Scientist: The target is a tail protein from a viral metagenome, possibly just one domain of it: MATYQIGETVICSITVKDSDGALQNAATSMNVAISRYFPAASIIVAGTTAMTGGGSAGAYSYDFASAGNIAGKYRITYTAVDGTRTTIQDDEFELD

The binder is a nanobody, which starts as: EVQLVESGGGLVQAGGSLRLSCVASGIELSDNIFAWYRQPPGNERDWVATILVDGASYADSVKGRFTVSRDNAKNTLYLQMNSLEPEDTATYYCWDVVLHIWGQGTLVTVSS

Co-folded model of the target and the binder:
Amino acid sequence: MATYQIGETVICSITVKDSDGALQNAATSMNVAISRYFPAASIIVAGTTAMTGGGSAGAYSYDFASAGNIAGKYRITYTAVDGTRTTIQDDEFELD
Amino acid sequence: EVQLVESGGGLVQAGGSLRLSCVASGIELSDNIFAWYRQPPGNERDWVATILVDGASYADSVKGRFTVSRDNAKNTLYLQMNSLEPEDTATYYCWDVVLHIWGQGTLVTVSS
Repeated sequence: MATYQIGETVICSITVKDSDGALQNAATSMNVAISRYFPAASIIVAGTTAMTGGGSAGAYSYDFASAGNIAGKYRITYTAVDGTRTTIQDDEFELD
Repeated sequence: EVQLVESGGGLVQAGGSLRLSCVASGIELSDNIFAWYRQPPGNERDWVATILVDGASYADSVKGRFTVSRDNAKNTLYLQMNSLEPEDTATYYCWDVVLHIWGQGTLVTVSS
């Protein structure tokens, strides 16, 4: 789990691949949510937030400006939609 | 505090329909991603559907029969289950994908 100081930009990134492991773009959408789960549950970045990227490289990112948030443990939730297929993946970070 | 409460389970004959509800408190539905899971008796919890802001995805076993929807004014998610089969018998749970919060579950029994 990476640790950042409050005020830093947390770069949220993910690579989308097909079933053969080749890089591909999410065909329909690529969204991110950020939540704090400690000390108390809260949605920080709404799950409707679109990520930047999706060219031929399958790479997506979202820059999270952490200023104004409290110290704690945070979850990044990535949601990729490719036609009828949805893939959800989590990552975590800590703010000090 | 964030809570999810399912309701609407019960006994239904094969071929019938049932609508489950999941009422959220402490969070706005419009800001979040939710899913329905089910646990058949004696089995593992299985994914049923994911509720996105602009759409939904479904497990192959329920596609065409089950539909998810939301009512943001009532902070409520729905699972409409049509053409029910005995294999759909399970406890149904709603799940907050972002916060990792489960509801208590509601039992659906489909009789032949």

Where do they meet?

Colleague: Mostly on target strands. Numbering sequentially along each chain, the binder's CDR1 lies against target I43, A46, G47 and T79, and CDR2 reaches target T48. CDR3 covers a patch including target A33, I43, R75, T77, I88 and D90. However believable, the structures and binding effects here are computed, not measured.

Scientist: Take L52F+L99V. Binder L52 grazes target T79, V81 and T86, while L99 rests on target A41, S42 and I43. Is this mutant predicted to bind more tightly than our baseline, the starting design?

Colleague: No, predicted binding is far weaker. No reliable pose emerges, so neither substitution can be singled out.

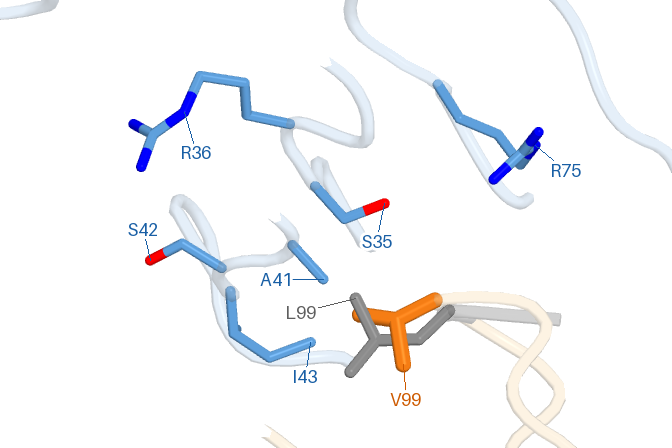
L99V beside target A41, S42 and I43, with the old side chain gray, the new one orange and target residues blue. Dashes in these pictures mark polar contacts in a single prediction; the text goes by what most predictions agree on, which may be fewer bonds.

Scientist: Binder G55 has no consistent contact. Suppose G55T were present. Would you expect a poorer binder?

Colleague: No, a better one, so G55T joins the baseline. The threonine brushes target V81 and G83, and binder L52 settles onto target T79. Replacing flexible glycine may steady CDR2.

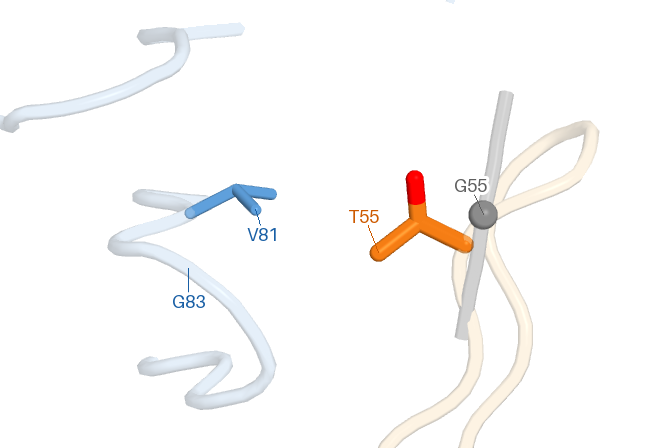
G55T near target V81 and G83.

Scientist: Binder L52 now rests on target T79, and S57 hydrogen-bonds to target T86. True or false: L52I+S57L is predicted to bind less tightly than the baseline.

Colleague: True. Isoleucine contacts target T79 and T86, and leucine contacts target T84 and T86. The added packing may not repay the lost hydrogen bond.

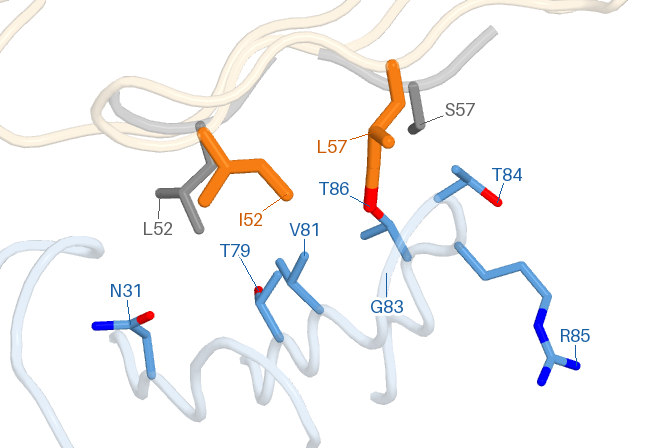
L52I+S57L with target T79, T84 and T86.

Scientist: Binder L99 leans on target I43. Does L99E tighten predicted binding?

Colleague: No, it weakens it greatly. Glutamate still touches I43, and binder W47 and T50 gain contacts with target T86, but binder V98 leaves target T77. A charge probably sits poorly against the hydrophobic isoleucine.

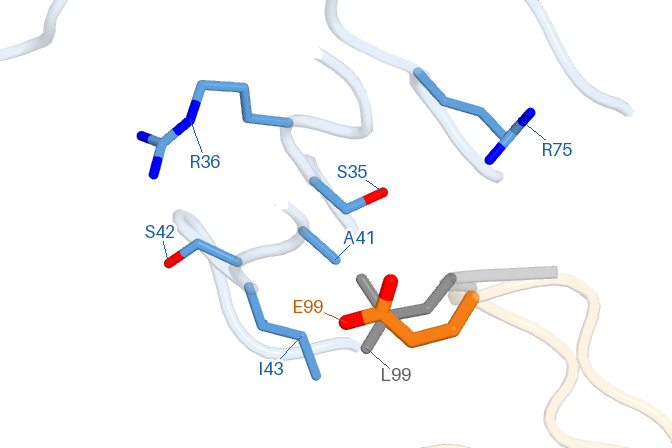
L99E near target S42, I43 and R75.

Scientist: Suppose L99R replaced that same leucine on target I43. Would the modelled binder be poorer?

Colleague: Yes, far poorer, with no dependable pose. Since both charges fare badly, this position seems to need nonpolar packing.

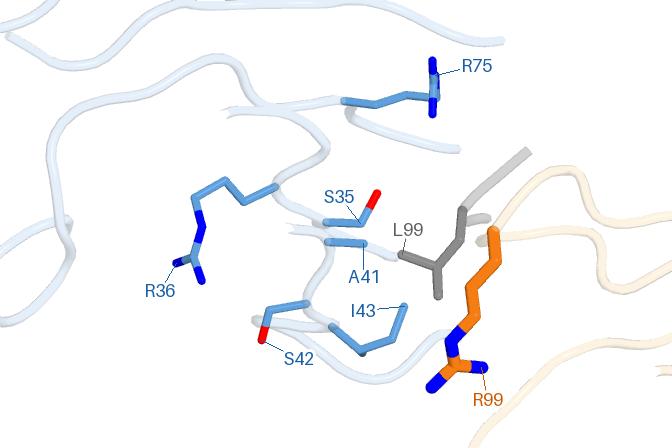
L99R near target R36, I43 and R75.

Scientist: Binder T50 skims target T86 and I88. H100 lies against target R75 and hydrogen-bonds to target D90. True or false: T50L+H100F lowers predicted affinity.

Colleague: True, by a lot. Leucine presses against T86 and I88, and phenylalanine keeps R75, but the D90 bond disappears and binder L52 loses target T79. Removing the aspartate's polar partner may hurt, though neither substitution is isolated.

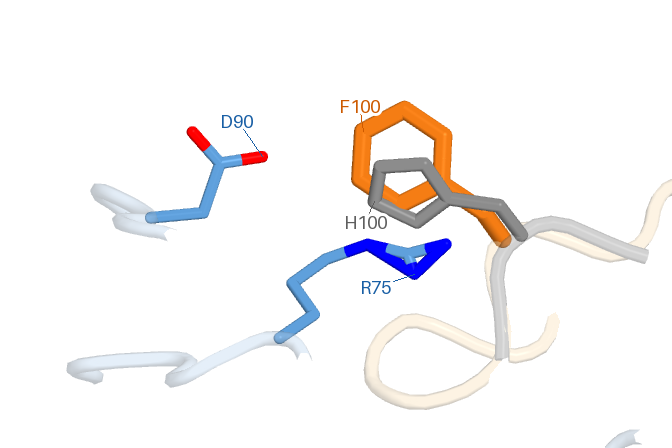
H100F with target R75 and D90.

Scientist: Binder I33 sits on target T79. Is I33H expected to bind more tightly than the baseline?

Colleague: No, predicted binding is essentially unchanged, so I33 stays. Histidine keeps T79, touches target G47 and hydrogen-bonds to its backbone. Binder L52 gains target T86, but binder S57 loses its bond there, perhaps cancelling the gains.

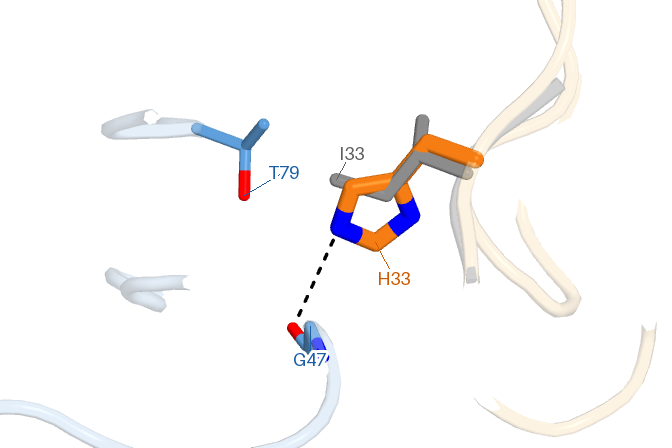
I33H with target G47 and T79.

Scientist: Binder T55 brushes target V81 and G83. V98 nestles among target A33, I43 and T77, with a backbone hydrogen bond to target S35. Would T55V+V98Q make a poorer binder in the predictions?

Colleague: Yes, a much poorer one. The new valine packs against V81. Glutamine adds a backbone hydrogen bond with target R75 but loses T77. Its polar amide probably suits that largely nonpolar spot badly, although T55V may contribute.

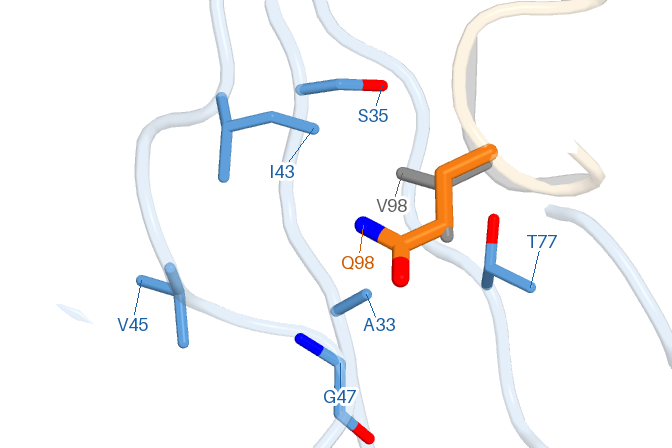
V98Q among target A33, S35, I43 and T77.

Scientist: Binder I27 and L99 both contact target I43. True or false: I27Y+L99F weakens computed binding.

Colleague: True, severely. There is no trustworthy pose to inspect, so crowding by two aromatic rings is only a guess.

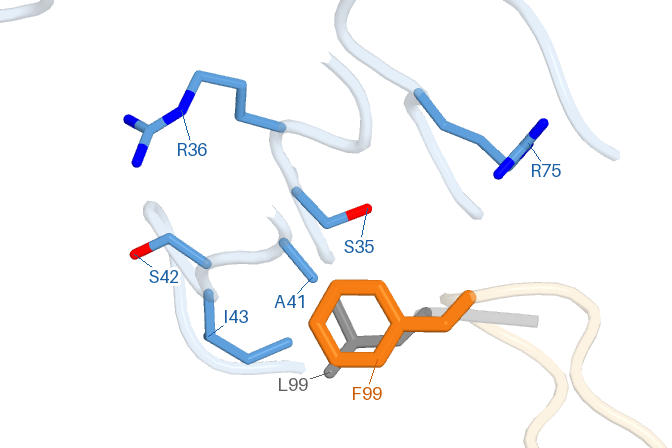
L99F beside target A41, S42 and I43.

Scientist: L52A trims the binder leucine lying on target T79. Is predicted binding tighter?

Colleague: No, it is about the same, and the baseline stands. Alanine only grazes target T79 and T86, while binder T55 closes onto target V81. The leucine's bulk seems dispensable here.

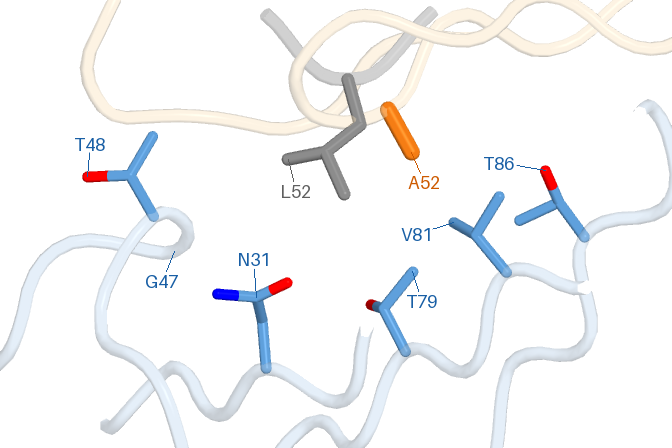
L52A near target T79, V81 and T86.

Scientist: Binder D31 touches target A46 and bonds backbone to backbone with target G47, while H100 engages target R75 and D90. With D31V+H100Y, would you expect a poorer binder?

Colleague: Yes, a poorer one. Valine keeps the backbone bond but loses A46, and tyrosine retains both of histidine's partners. The lost packing or the larger ring could be responsible.

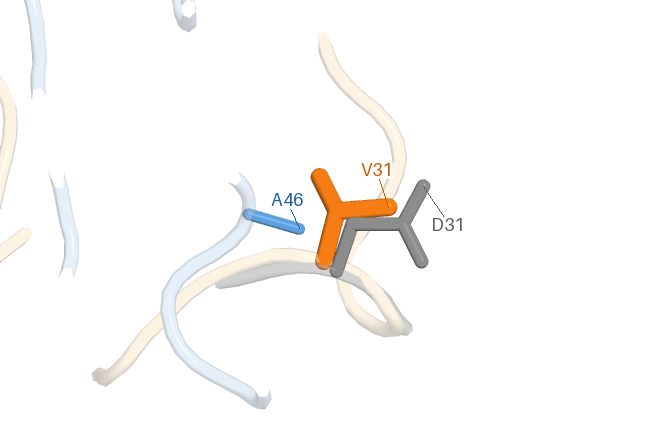
D31V beside target A46.

Scientist: Binder V97 rests on target I88, and H100 still meets target R75 and D90. True or false: V97Y+H100R is predicted to bind less tightly.

Colleague: True. Tyrosine keeps I88, arginine forms a salt bridge with D90, and binder S57 gains a bond to the backbone of target T84. But the arginine also lies against positively charged R75, and repulsion may outweigh those gains.

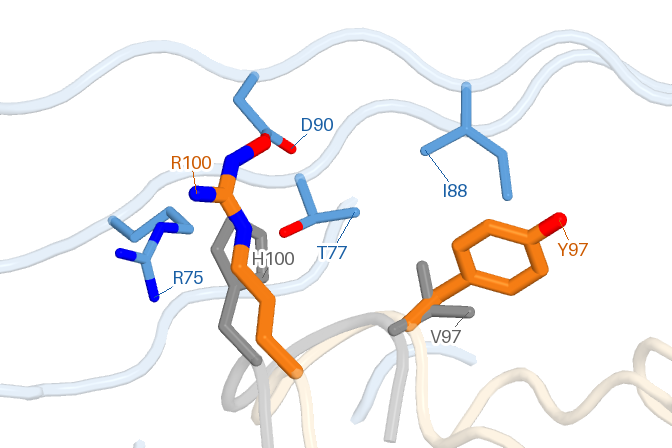
V97Y+H100R with target R75, I88 and D90.

Scientist: Binder S57 bonds to target T86. V98 contacts target A33, I43 and T77 and bonds to target S35. Does S57T+V98I tighten predicted binding?

Colleague: Yes, and both enter the baseline. Threonine keeps the T86 bond while packing against target T84, R85 and T86. Isoleucine retains only A33 and I43. Binder N32 gains target I43, and L52 slips from target T79. Adding a methyl while keeping the hydroxyl at 57 may help, but the credit belongs to the pair.

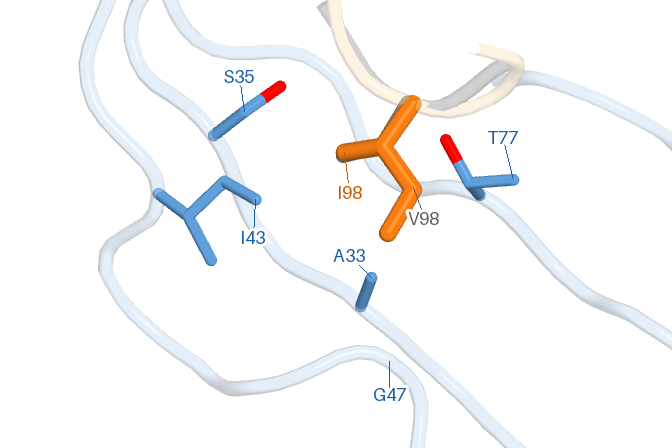
V98I among target A33, S35, I43 and T77.

Scientist: Binder S30 just reaches target T48, and I33 sits on target T79. Suppose S30N+I33V were present. Would the modelled binder be poorer?

Colleague: No, about as good, and neither is kept. Asparagine and valine touch those partners only lightly. Binder L52, I98 and L99 regain target T79, T77 and S42 respectively, possibly offsetting the looser fit at 33.

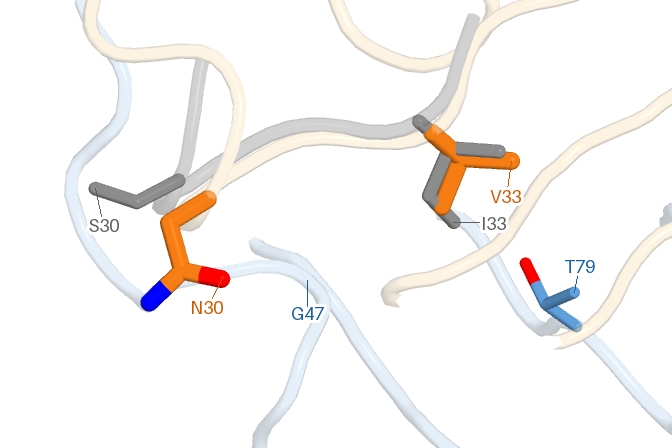
S30N+I33V with target G47 and T79.

Scientist: Binder V53 contacts target T48, while T57 lies along target T84 to T86 and bonds to T86. True or false: V53I+T57I reduces predicted affinity.

Colleague: True. Binder I53 keeps T48, and I57 contacts target V81, T84 and T86 without the hydrogen bond. As with the mutant containing S57L, losing a polar group is a plausible cause.

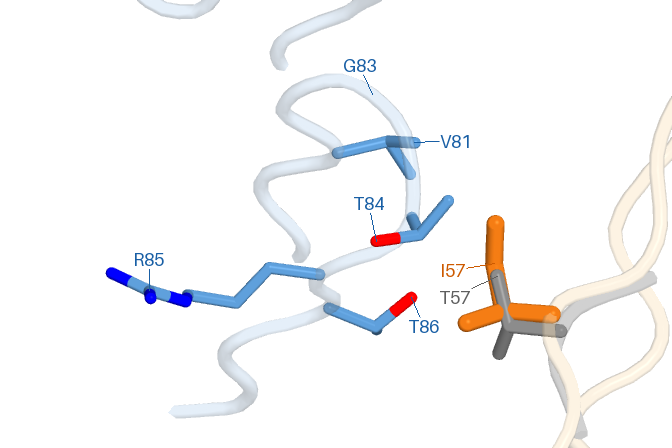
T57I near target V81, T84 and T86.

Scientist: T57D replaces that same threonine on target T84 to T86. Is binding expected to be tighter?

Colleague: No, essentially unchanged, so T57 stays. Aspartate contacts target T84 and R85 and hydrogen-bonds to the T86 backbone, while binder L99 gains target S42. Hydrogen bonding may matter more here than exact shape.

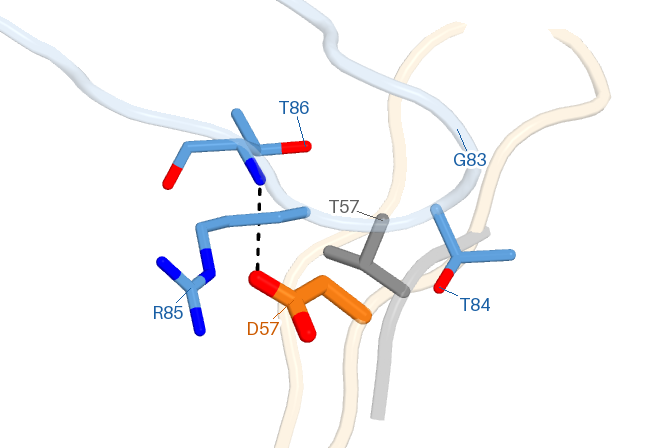
T57D beside target T84, R85 and T86.

Scientist: Binder D31 meets target A46 and the G47 backbone, and V97 meets target I88. Would D31Y+V97L give a poorer predicted binder?

Colleague: Yes, far poorer. All those contacts persist, so they don't explain the drop. Both side chains grow, which might strain the fit.

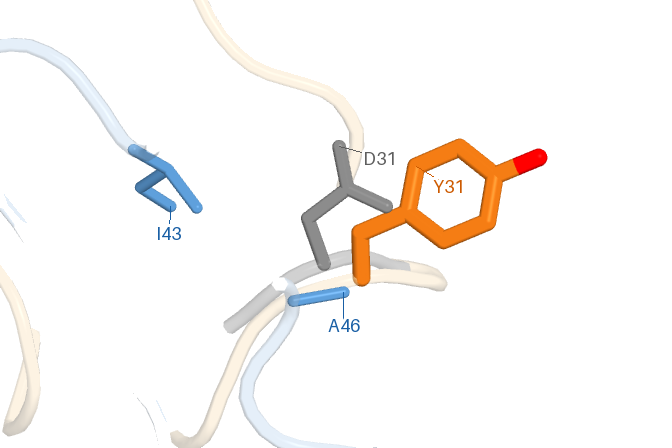
D31Y near target I43 and A46.

Scientist: Binder I27 and N32 both lean on target I43. True or false: I27V+N32S is predicted to bind less tightly.

Colleague: False; predicted binding is tighter, and both join the baseline. Valine keeps I43 while serine only skims it. Binder I98 gains target T77, and L99 gains target S42. Smaller CDR1 side chains may let CDR3 settle closer.

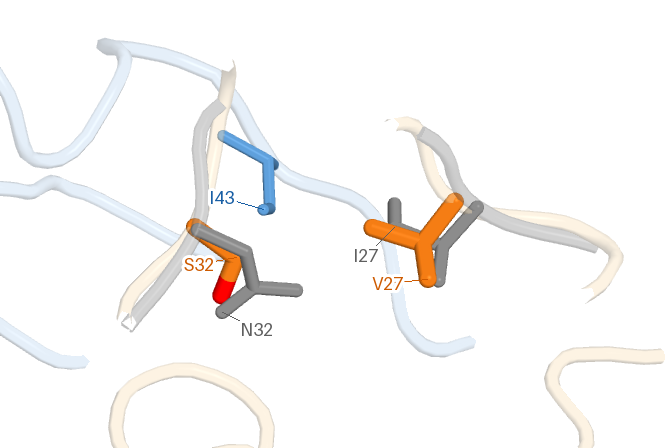
I27V+N32S beside target I43.

Scientist: Binder I33 rests on target T79, while L52 only brushes several target residues, including T79 and V81. Does I33H+L52I tighten predicted binding?

Colleague: Yes, and both are kept. Histidine contacts target G47 and T79 and bonds to the G47 backbone. Isoleucine packs against target T79, V81 and T86. Binder T55 gains target V81, though V53 loses target T48 and T57 loses target T84 and R85. I33H alone is neutral in an earlier baseline, so the gain may come from L52I, the pairing or the changed surroundings.

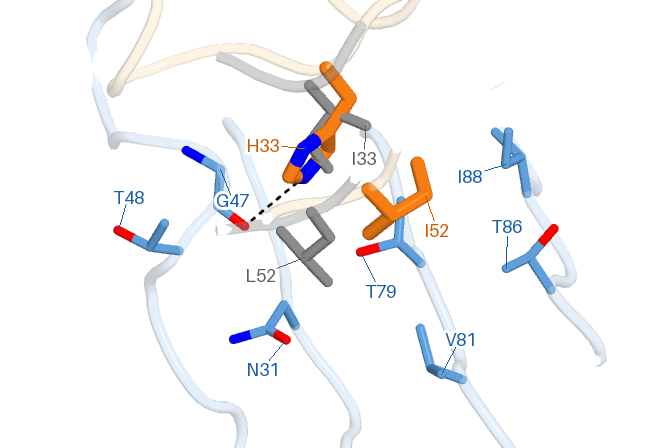
I33H+L52I with target G47, T79, V81 and T86.

Scientist: Which design is best overall?

Colleague: The one carrying I27V+N32S+I33H+L52I+G55T+S57T+V98I. It is predicted to bind far better than the start, with a confidently modelled interface: EVQLVESGGGLVQAGGSLRLSCVASGVELSDSHFAWYRQPPGNERDWVATIIVDTATYADSVKGRFTVSRDNAKNTLYLQMNSLEPEDTATYYCWDVILHIWGQGTLVTVSS

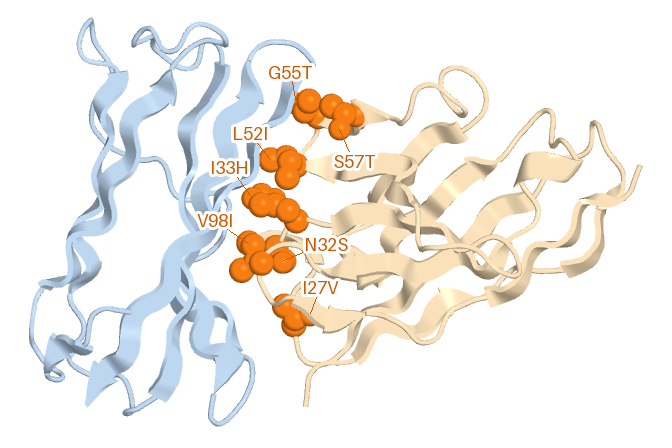
The final complex, with the target pale blue, the binder pale orange and side chains that differ from the start as orange spheres.

Scientist: So what does this target want from a binder?

Colleague: The predictions favor aliphatic packing: binder V27, I98 and L99 around target I43, V97 on target I88, and I52 across target T79, V81 and T86. They favor threonine over glycine at binder 55, beside target V81, and a small serine at binder 32 alongside V27.

The favored polar contacts run from binder D31 and H33 to the target G47 backbone, and from binder H100 to target D90. Small hydrogen-bonding residues fare best at binder 57, although it is not among the final design's main contacts.

Above all, the predictions argue against charge at binder 99. With less certainty, because these substitutions come in pairs, they also disfavor glutamine at 98, purely hydrophobic side chains at 57, replacing H100, and extra bulk at 27, 31 or 97.